# Side-chain preferences of a nanobody against a bacterial N-acetyltransferase

The starting design was a nanobody (VHH) modelled against the N-terminal segment and neighboring helices of a bacterial N-acetyltransferase.

Target sequence: MSEHVLKHNQKENKYEFHIDGHIAYITYDNQDGVLHLTHTIVPDALAGKGLAKKLTIAVMNEIELQGLKVQPQCSYIVAFMEKNPEYQHLQG

Starting design: QLQLVESGGGLVQAGGSLRLSCTASGSAYSMGWFRQGPGKEREFVAVIYLELGVLYYVDSVKGRFTISRDNAKNTLYLQMNSLKSEDTAVYYCAATLTRNRAPRYWGKGTRVTVSS

Folding the sequences together gives this model.
Amino acid sequence: MSEHVLKHNQKENKYEFHIDGHIAYITYDNQDGVLHLTHTIVPDALAGKGLAKKLTIAVMNEIELQGLKVQPQCSYIVAFMEKNPEYQHLQG
Amino acid sequence: QLQLVESGGGLVQAGGSLRLSCTASGSAYSMGWFRQGPGKEREFVAVIYLELGVLYYVDSVKGRFTISRDNAKNTLYLQMNSLKSEDTAVYYCAATLTRNRAPRYWGKGTRVTVSS
């Protein structure tokens, strides 16, 4: 199982996996400690099972660790939150 | 329900290296490291979400600290390179058994002192 480092690109408001020269990412807009998660992008070169889900889970865990809240706006993440009620406490 | 035993702390000169170990008594969802420097609050250092295979590091240690693991021994390592005086702290292994907020189980800590 390959391991991925979650990178927080604060300048561009992204959480990123950098894999083989490609970047999968979630964008956000920070409104007073509530991260509005706007897009989830996995490049075709990284197409494979689970990167969007893996990235979403990692971002949710990091938001919780930092004491922040989330507002899902991206359709993928909206659906993720509906399917995974254990993360719904993070909605702010 | 989960016991964590750290080792590997010690005294090291600035610029030097040290490897910390944390052995868990069983499987965990996440394992990681926090540290508490003199007069400071305990702060996050690094975590691995074990089944997920994702690592995250606080900015101040990126490129200098590396998590690795030995799954057969339930052991997590923190390789600390290019140590600075501000890395002086008691380092605590922390783990969660399930997908919960913040680590639930703590080791007793291992002291790292970085001298100039």

Numbering is sequential along each chain and follows no antibody scheme. All binding outcomes were calculated from the interfaces of predicted structures; nothing was measured.

Binder Gly53 and Leu55 paired with the target backbone at His4 and Leu6, while binder Tyr49, Leu52 and Val54 lay against the target helix spanning Lys54 to Leu65. From the binder's CDR3 loop, Arg99 and Arg101 reached target glutamates.

## The helix face and its acidic rim

Step 1 put tryptophan in place of binder Leu52, which had rested against target Lys54, Ile57 and Ala58, with a backbone hydrogen bond to Lys54. Computed binding went down sharply. The variant could not be placed reliably, perhaps because the indole was too bulky for this site.

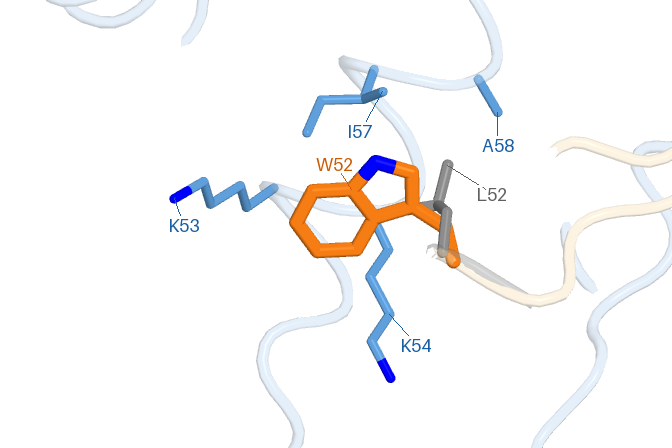
Tryptophan (new, orange) in place of binder Leu52 (old, gray), with target Lys54, Ile57 and Ala58 (blue). Each close-up shows one of several predicted models, with close polar atoms joined by dashes; only those that persist from model to model count as bonds in the text.

Step 2 combined glutamate in place of binder Leu52, glutamine in place of Gly53, lysine in place of Arg99 and tyrosine in place of Arg101. The original residues had contacted, respectively, the target helix, His4, the Glu86–Tyr87 pair and Glu64. The calculation strongly disfavored the combination. No dependable pose emerged, and the loss could not be assigned to one change.

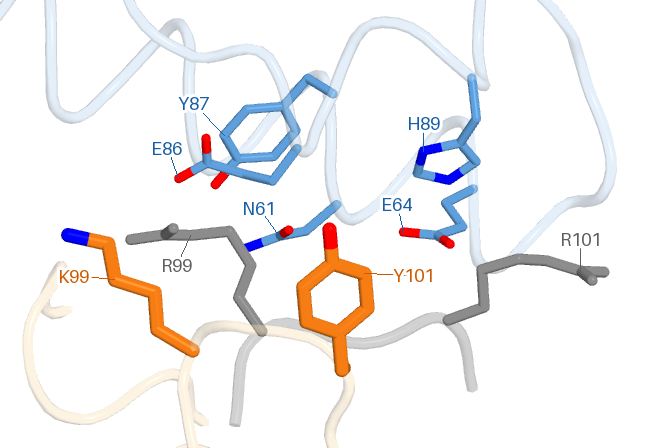
Binder Tyr101 and Lys99 overlaid on the earlier pose, near target Glu64, Glu86 and Tyr87.

In step 3, the binder received methionine in place of Tyr49, valine in place of Leu52, phenylalanine in place of Leu55 and tyrosine in place of Arg101. Besides the Leu52 and Arg101 contacts, this involved Tyr49's packing against target Asn61 and Leu55's against target Glu3 and Val5. The result was a much poorer predicted binder. Its placement was too uncertain to reveal a cause.

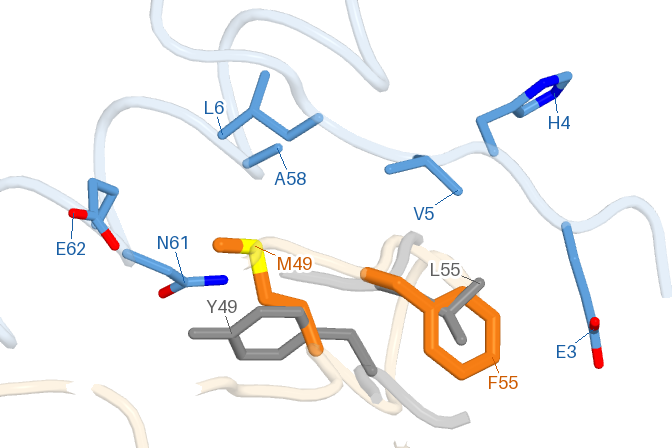
Phenylalanine at binder position 55 and methionine at 49, with target Glu3, Val5 and Asn61.

Step 4 tested only lysine in place of binder Arg99, which had formed a salt bridge with target Glu86 and a hydrogen bond to Tyr87. The change was predicted to be neutral, and the starting design remained the baseline. Lysine lost the tyrosine contact but kept the salt bridge, suggesting that positive charge was the main requirement.

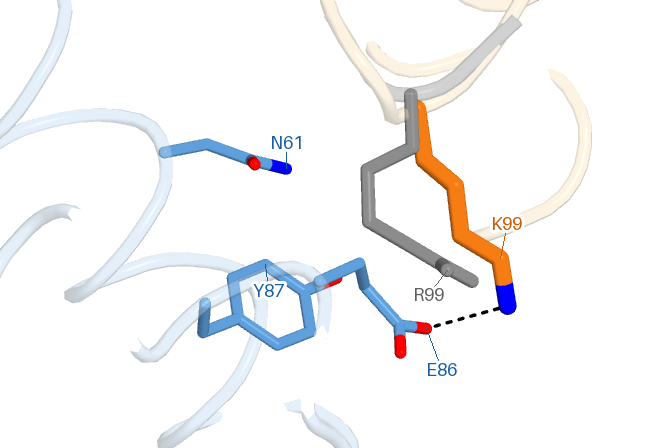
Lysine in place of binder Arg99, with target Glu86 and Tyr87.

Step 5 introduced glycine in place of binder Arg101, a salt-bridge partner of target Glu64. Computed binding went up markedly, and this variant became the baseline. Gly101 hydrogen-bonded to Glu64 through its backbone, and binder Arg99 gained contacts with target Ile57 and Asn61, although binder Tyr29 lost a hydrogen bond to Asn61. Removing the long side chain may have let the loop settle closer.

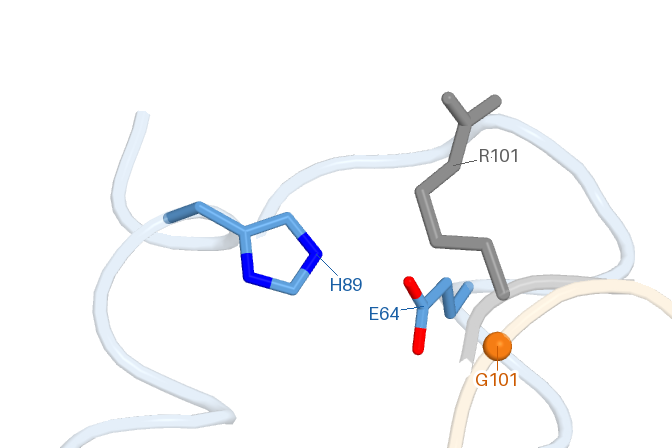
Glycine in place of binder Arg101, with target Glu64 and His89.

## The CDR2 region and the CDR3 tip

Step 6 placed leucines at binder Ile48 and Tyr49, with phenylalanine in place of Leu52 and asparagine in place of Leu55. Ile48 had grazed target Glu3, Tyr49 and Leu52 had met the helix, and Leu55 had lined the N-terminal segment. The set was predicted to destabilize the complex severely. No reliable pose was obtained, so crowding at 52 and lost nonpolar packing at 55 remained conjectures.

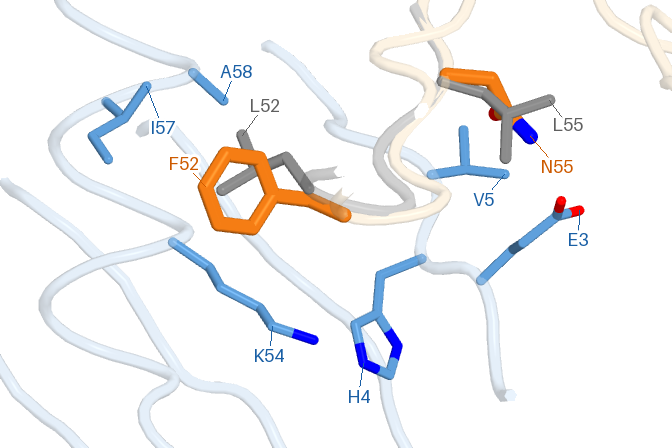
Binder Asn55 and Phe52 overlaid on the earlier pose, with target Val5, Lys54 and Ile57.

Step 7 isolated leucine in place of binder Ile48, on the fringe of target Glu3. Computed binding was essentially unchanged, and isoleucine was retained. Leucine was equally peripheral, which pointed to the other changes as the likely source of the preceding loss.

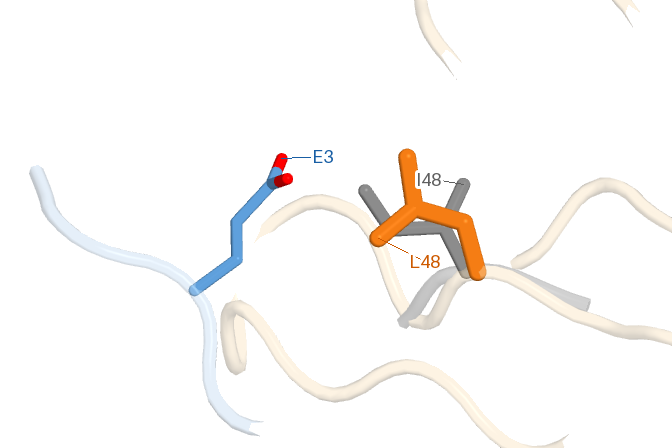
Leucine in place of binder Ile48, with target Glu3.

Step 8 put isoleucine in place of binder Asn100, which had hydrogen-bonded to target Glu64 and the Glu86 backbone while lying against Tyr87. This was predicted to be deleterious. Isoleucine touched target Glu86, Tyr87 and His89 but made neither hydrogen bond, and binder Arg99 lost its contacts with target Ile57 and Asn61. The branched side chain may have displaced the loop.

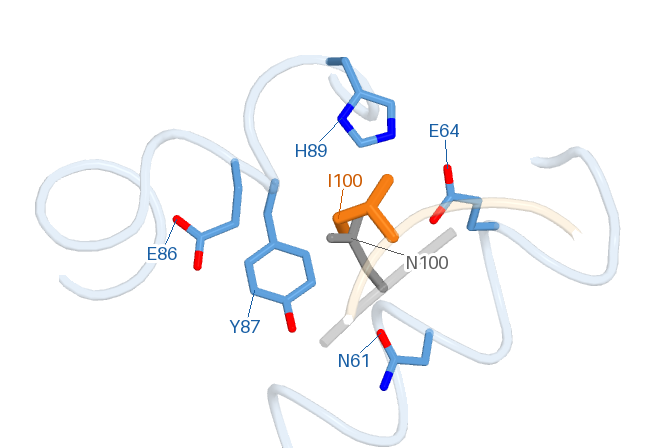
Isoleucine in place of binder Asn100, with target Glu64, Glu86, Tyr87 and His89.

Step 9 brought together valine in place of binder Tyr29, tyrosine in place of Val54, phenylalanine in place of Tyr56 and histidine in place of Arg99. On the target, Tyr29 had skimmed Ile57 and Asn61, Val54 had met Phe17 and Ala58, Tyr56 had covered Leu6, His8 and Glu62, and Arg99 had paired with Glu86. Computed binding fell steeply. The pose was unresolved; tyrosine may have overfilled the valine's site, but that change was not tested alone.

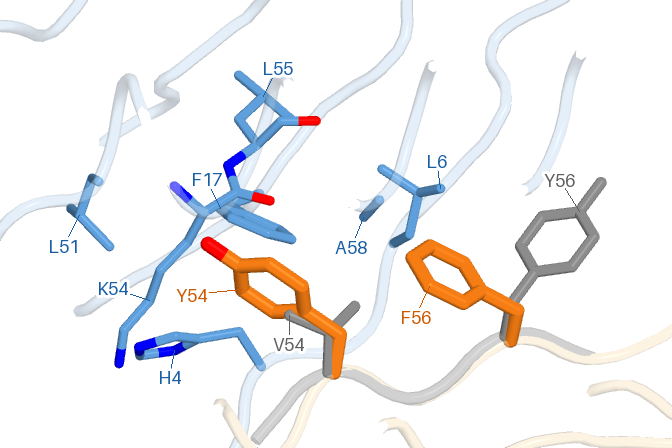
Binder Phe56 and Tyr54 overlaid on the earlier pose, with target Leu6, Phe17 and Ala58.

Step 10 examined methionine in place of binder Asn100, the hydrogen-bond partner of target Glu64 and Glu86. The variant was a poorer predicted binder. Methionine reached target Glu64, Tyr87, His89 and Leu90, but the hydrogen bonds disappeared and binder Arg99 again lost its helix packing. Wider nonpolar contact apparently did not repay the disturbance to the loop.

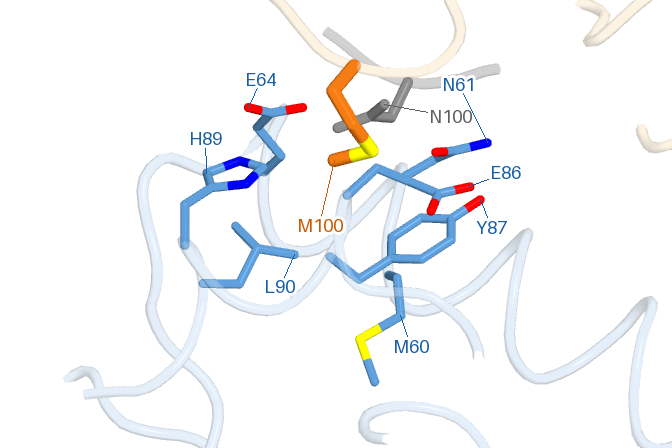
Methionine in place of binder Asn100, with target Glu64, Tyr87, His89 and Leu90.

Step 11 used histidine in place of binder Arg99, which in the baseline touched target Ile57, Asn61, Asn84 and Tyr87 and formed the Glu86 salt bridge. The calculation disfavored it. Histidine hydrogen-bonded to the Glu86 backbone but formed no salt bridge, and binder Asn100 lost its hydrogen bonds. Unlike lysine, this shorter, mostly uncharged residue probably could not stand in for arginine.

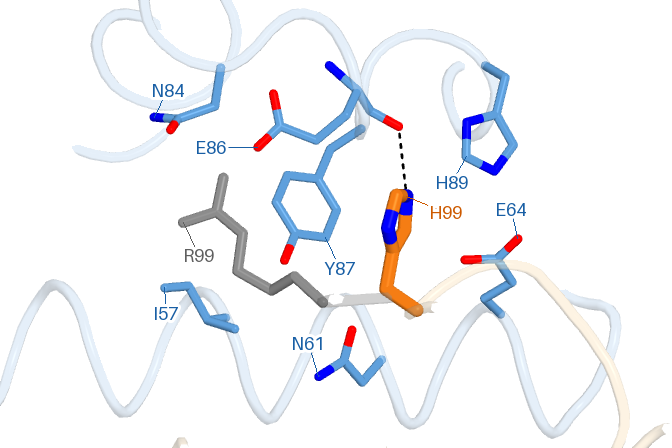
Histidine in place of binder Arg99, with target Asn84, Glu86 and Tyr87.

Step 12 placed serine at binder Gly101, whose backbone had bonded to target Glu64. The change was predicted to destabilize the complex. Serine only brushed Glu64, and binder Arg99 gave up the contacts gained in step 5, suggesting that this loop arrangement depended on glycine's small size or flexibility.

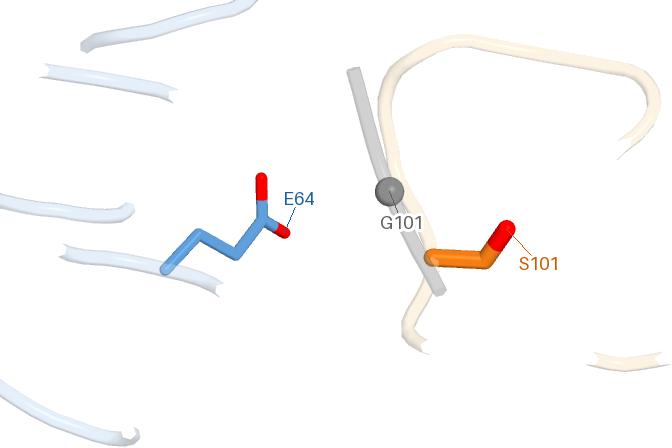
Serine in place of binder Gly101, with target Glu64.

## The central helix and the adjoining loops

Step 13 tested glutamate alone in place of binder Leu52, which had packed against target Lys54, Ile57 and Ala58. It was predicted to be strongly deleterious. Glutamate kept only the Ile57 contact and formed no salt bridge with Lys54. Despite the nearby lysine, the site appeared to prefer a nonpolar partner.

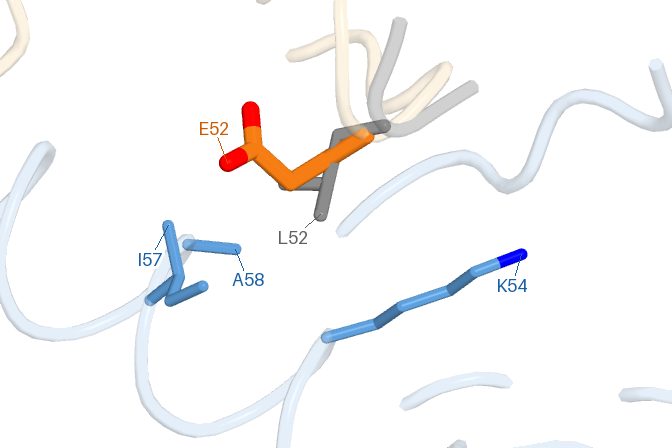
Glutamate in place of binder Leu52, with target Lys54, Ile57 and Ala58.

Step 14 introduced tryptophan in place of binder Tyr49, which had leaned only on target Asn61. The variant was a better predicted binder and became the baseline. The indole spread across target Ala58, Asn61, Glu62 and Leu65, probably covering helix surface that tyrosine had left open.

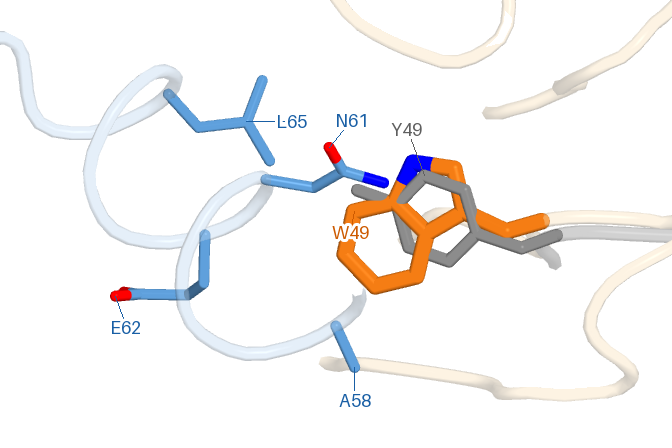
Tryptophan in place of binder Tyr49, with target Ala58, Asn61, Glu62 and Leu65.

Step 15 combined tryptophan in place of binder Tyr29, glycine in place of Asn100, glutamate in place of Gly101 and lysine in place of Arg104. Asn100 and Gly101 had both bonded to target Glu64; the other two had lacked persistent contacts. Computed binding held about level, and the baseline was kept. Trp29 met target Ile57 and the Gly100 backbone bonded to target Asn61 and His89, whereas Glu101 scarcely reached Glu64 and Lys104 remained unengaged. Gains and losses may have cancelled.

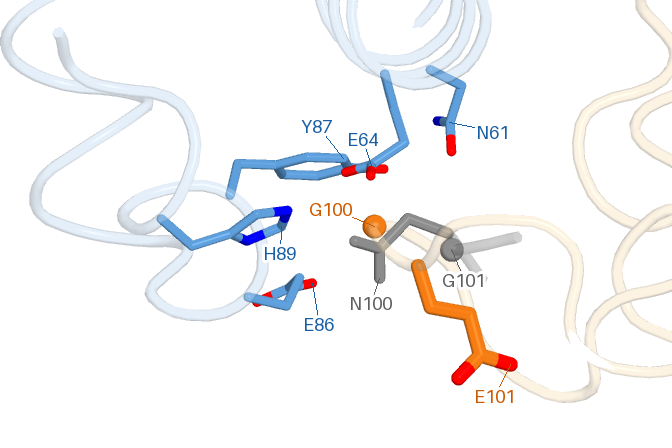
Glycine at binder position 100 and glutamate at 101, with target Asn61, Glu64 and His89.

Step 16 joined tryptophan in place of binder Tyr29 with isoleucine in place of Leu97, alanine in place of Asn100 and glycine in place of Ala102. Only Asn100 had consistently touched the target, at Glu64, Glu86 and Tyr87. The calculation favored this set, and it was retained. Trp29 lay against target Ile57 and hydrogen-bonded to Asn61, Ala100 fitted against target Glu86 and Tyr87, and Ile97 and Gly102 made no lasting contact. Added aromatic packing beside a compact loop was a plausible explanation, although no change was isolated.

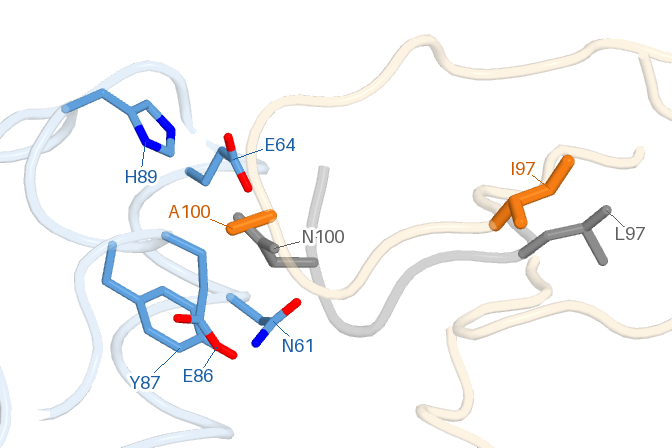
Alanine at binder position 100 and isoleucine at 97, with target Glu64, Glu86 and Tyr87.

## The interface as a whole

The step 16 variant ranked highest and was a far better predicted binder than the start. It carried Trp29, Trp49, Ile97, Ala100, Gly101 and Gly102.

Final design: QLQLVESGGGLVQAGGSLRLSCTASGSAWSMGWFRQGPGKEREFVAVIWLELGVLYYVDSVKGRFTISRDNAKNTLYLQMNSLKSEDTAVYYCAATITRAGGPRYWGKGTRVTVSS

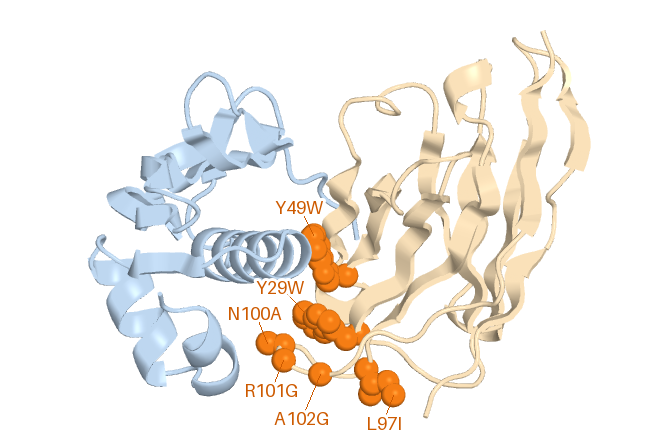
The final complex, with the target in pale blue, the binder in pale orange and side chains that differ from the start as orange spheres.

The predictions favored a binder that kept Gly53 and Leu55 paired with the target's N-terminal backbone, flanked by Val54 and Tyr56, and that covered the helix with a broad aromatic at 49 and a medium-sized aliphatic residue at 52. Tryptophan at binder position 29 extended this coverage, although it was assessed only in combinations. In CDR3, the calculations preferred a long cation at 99 facing target Glu86, a small residue at 100, and glycine at 101 with its backbone against target Glu64.

The single changes to avoid, by the same predictions, were tryptophan or glutamate at binder position 52, histidine at 99, larger nonpolar residues at 100, and arginine or serine at 101. Around the target's acidic rim, the fit of the loop appeared to matter more than an additional salt bridge.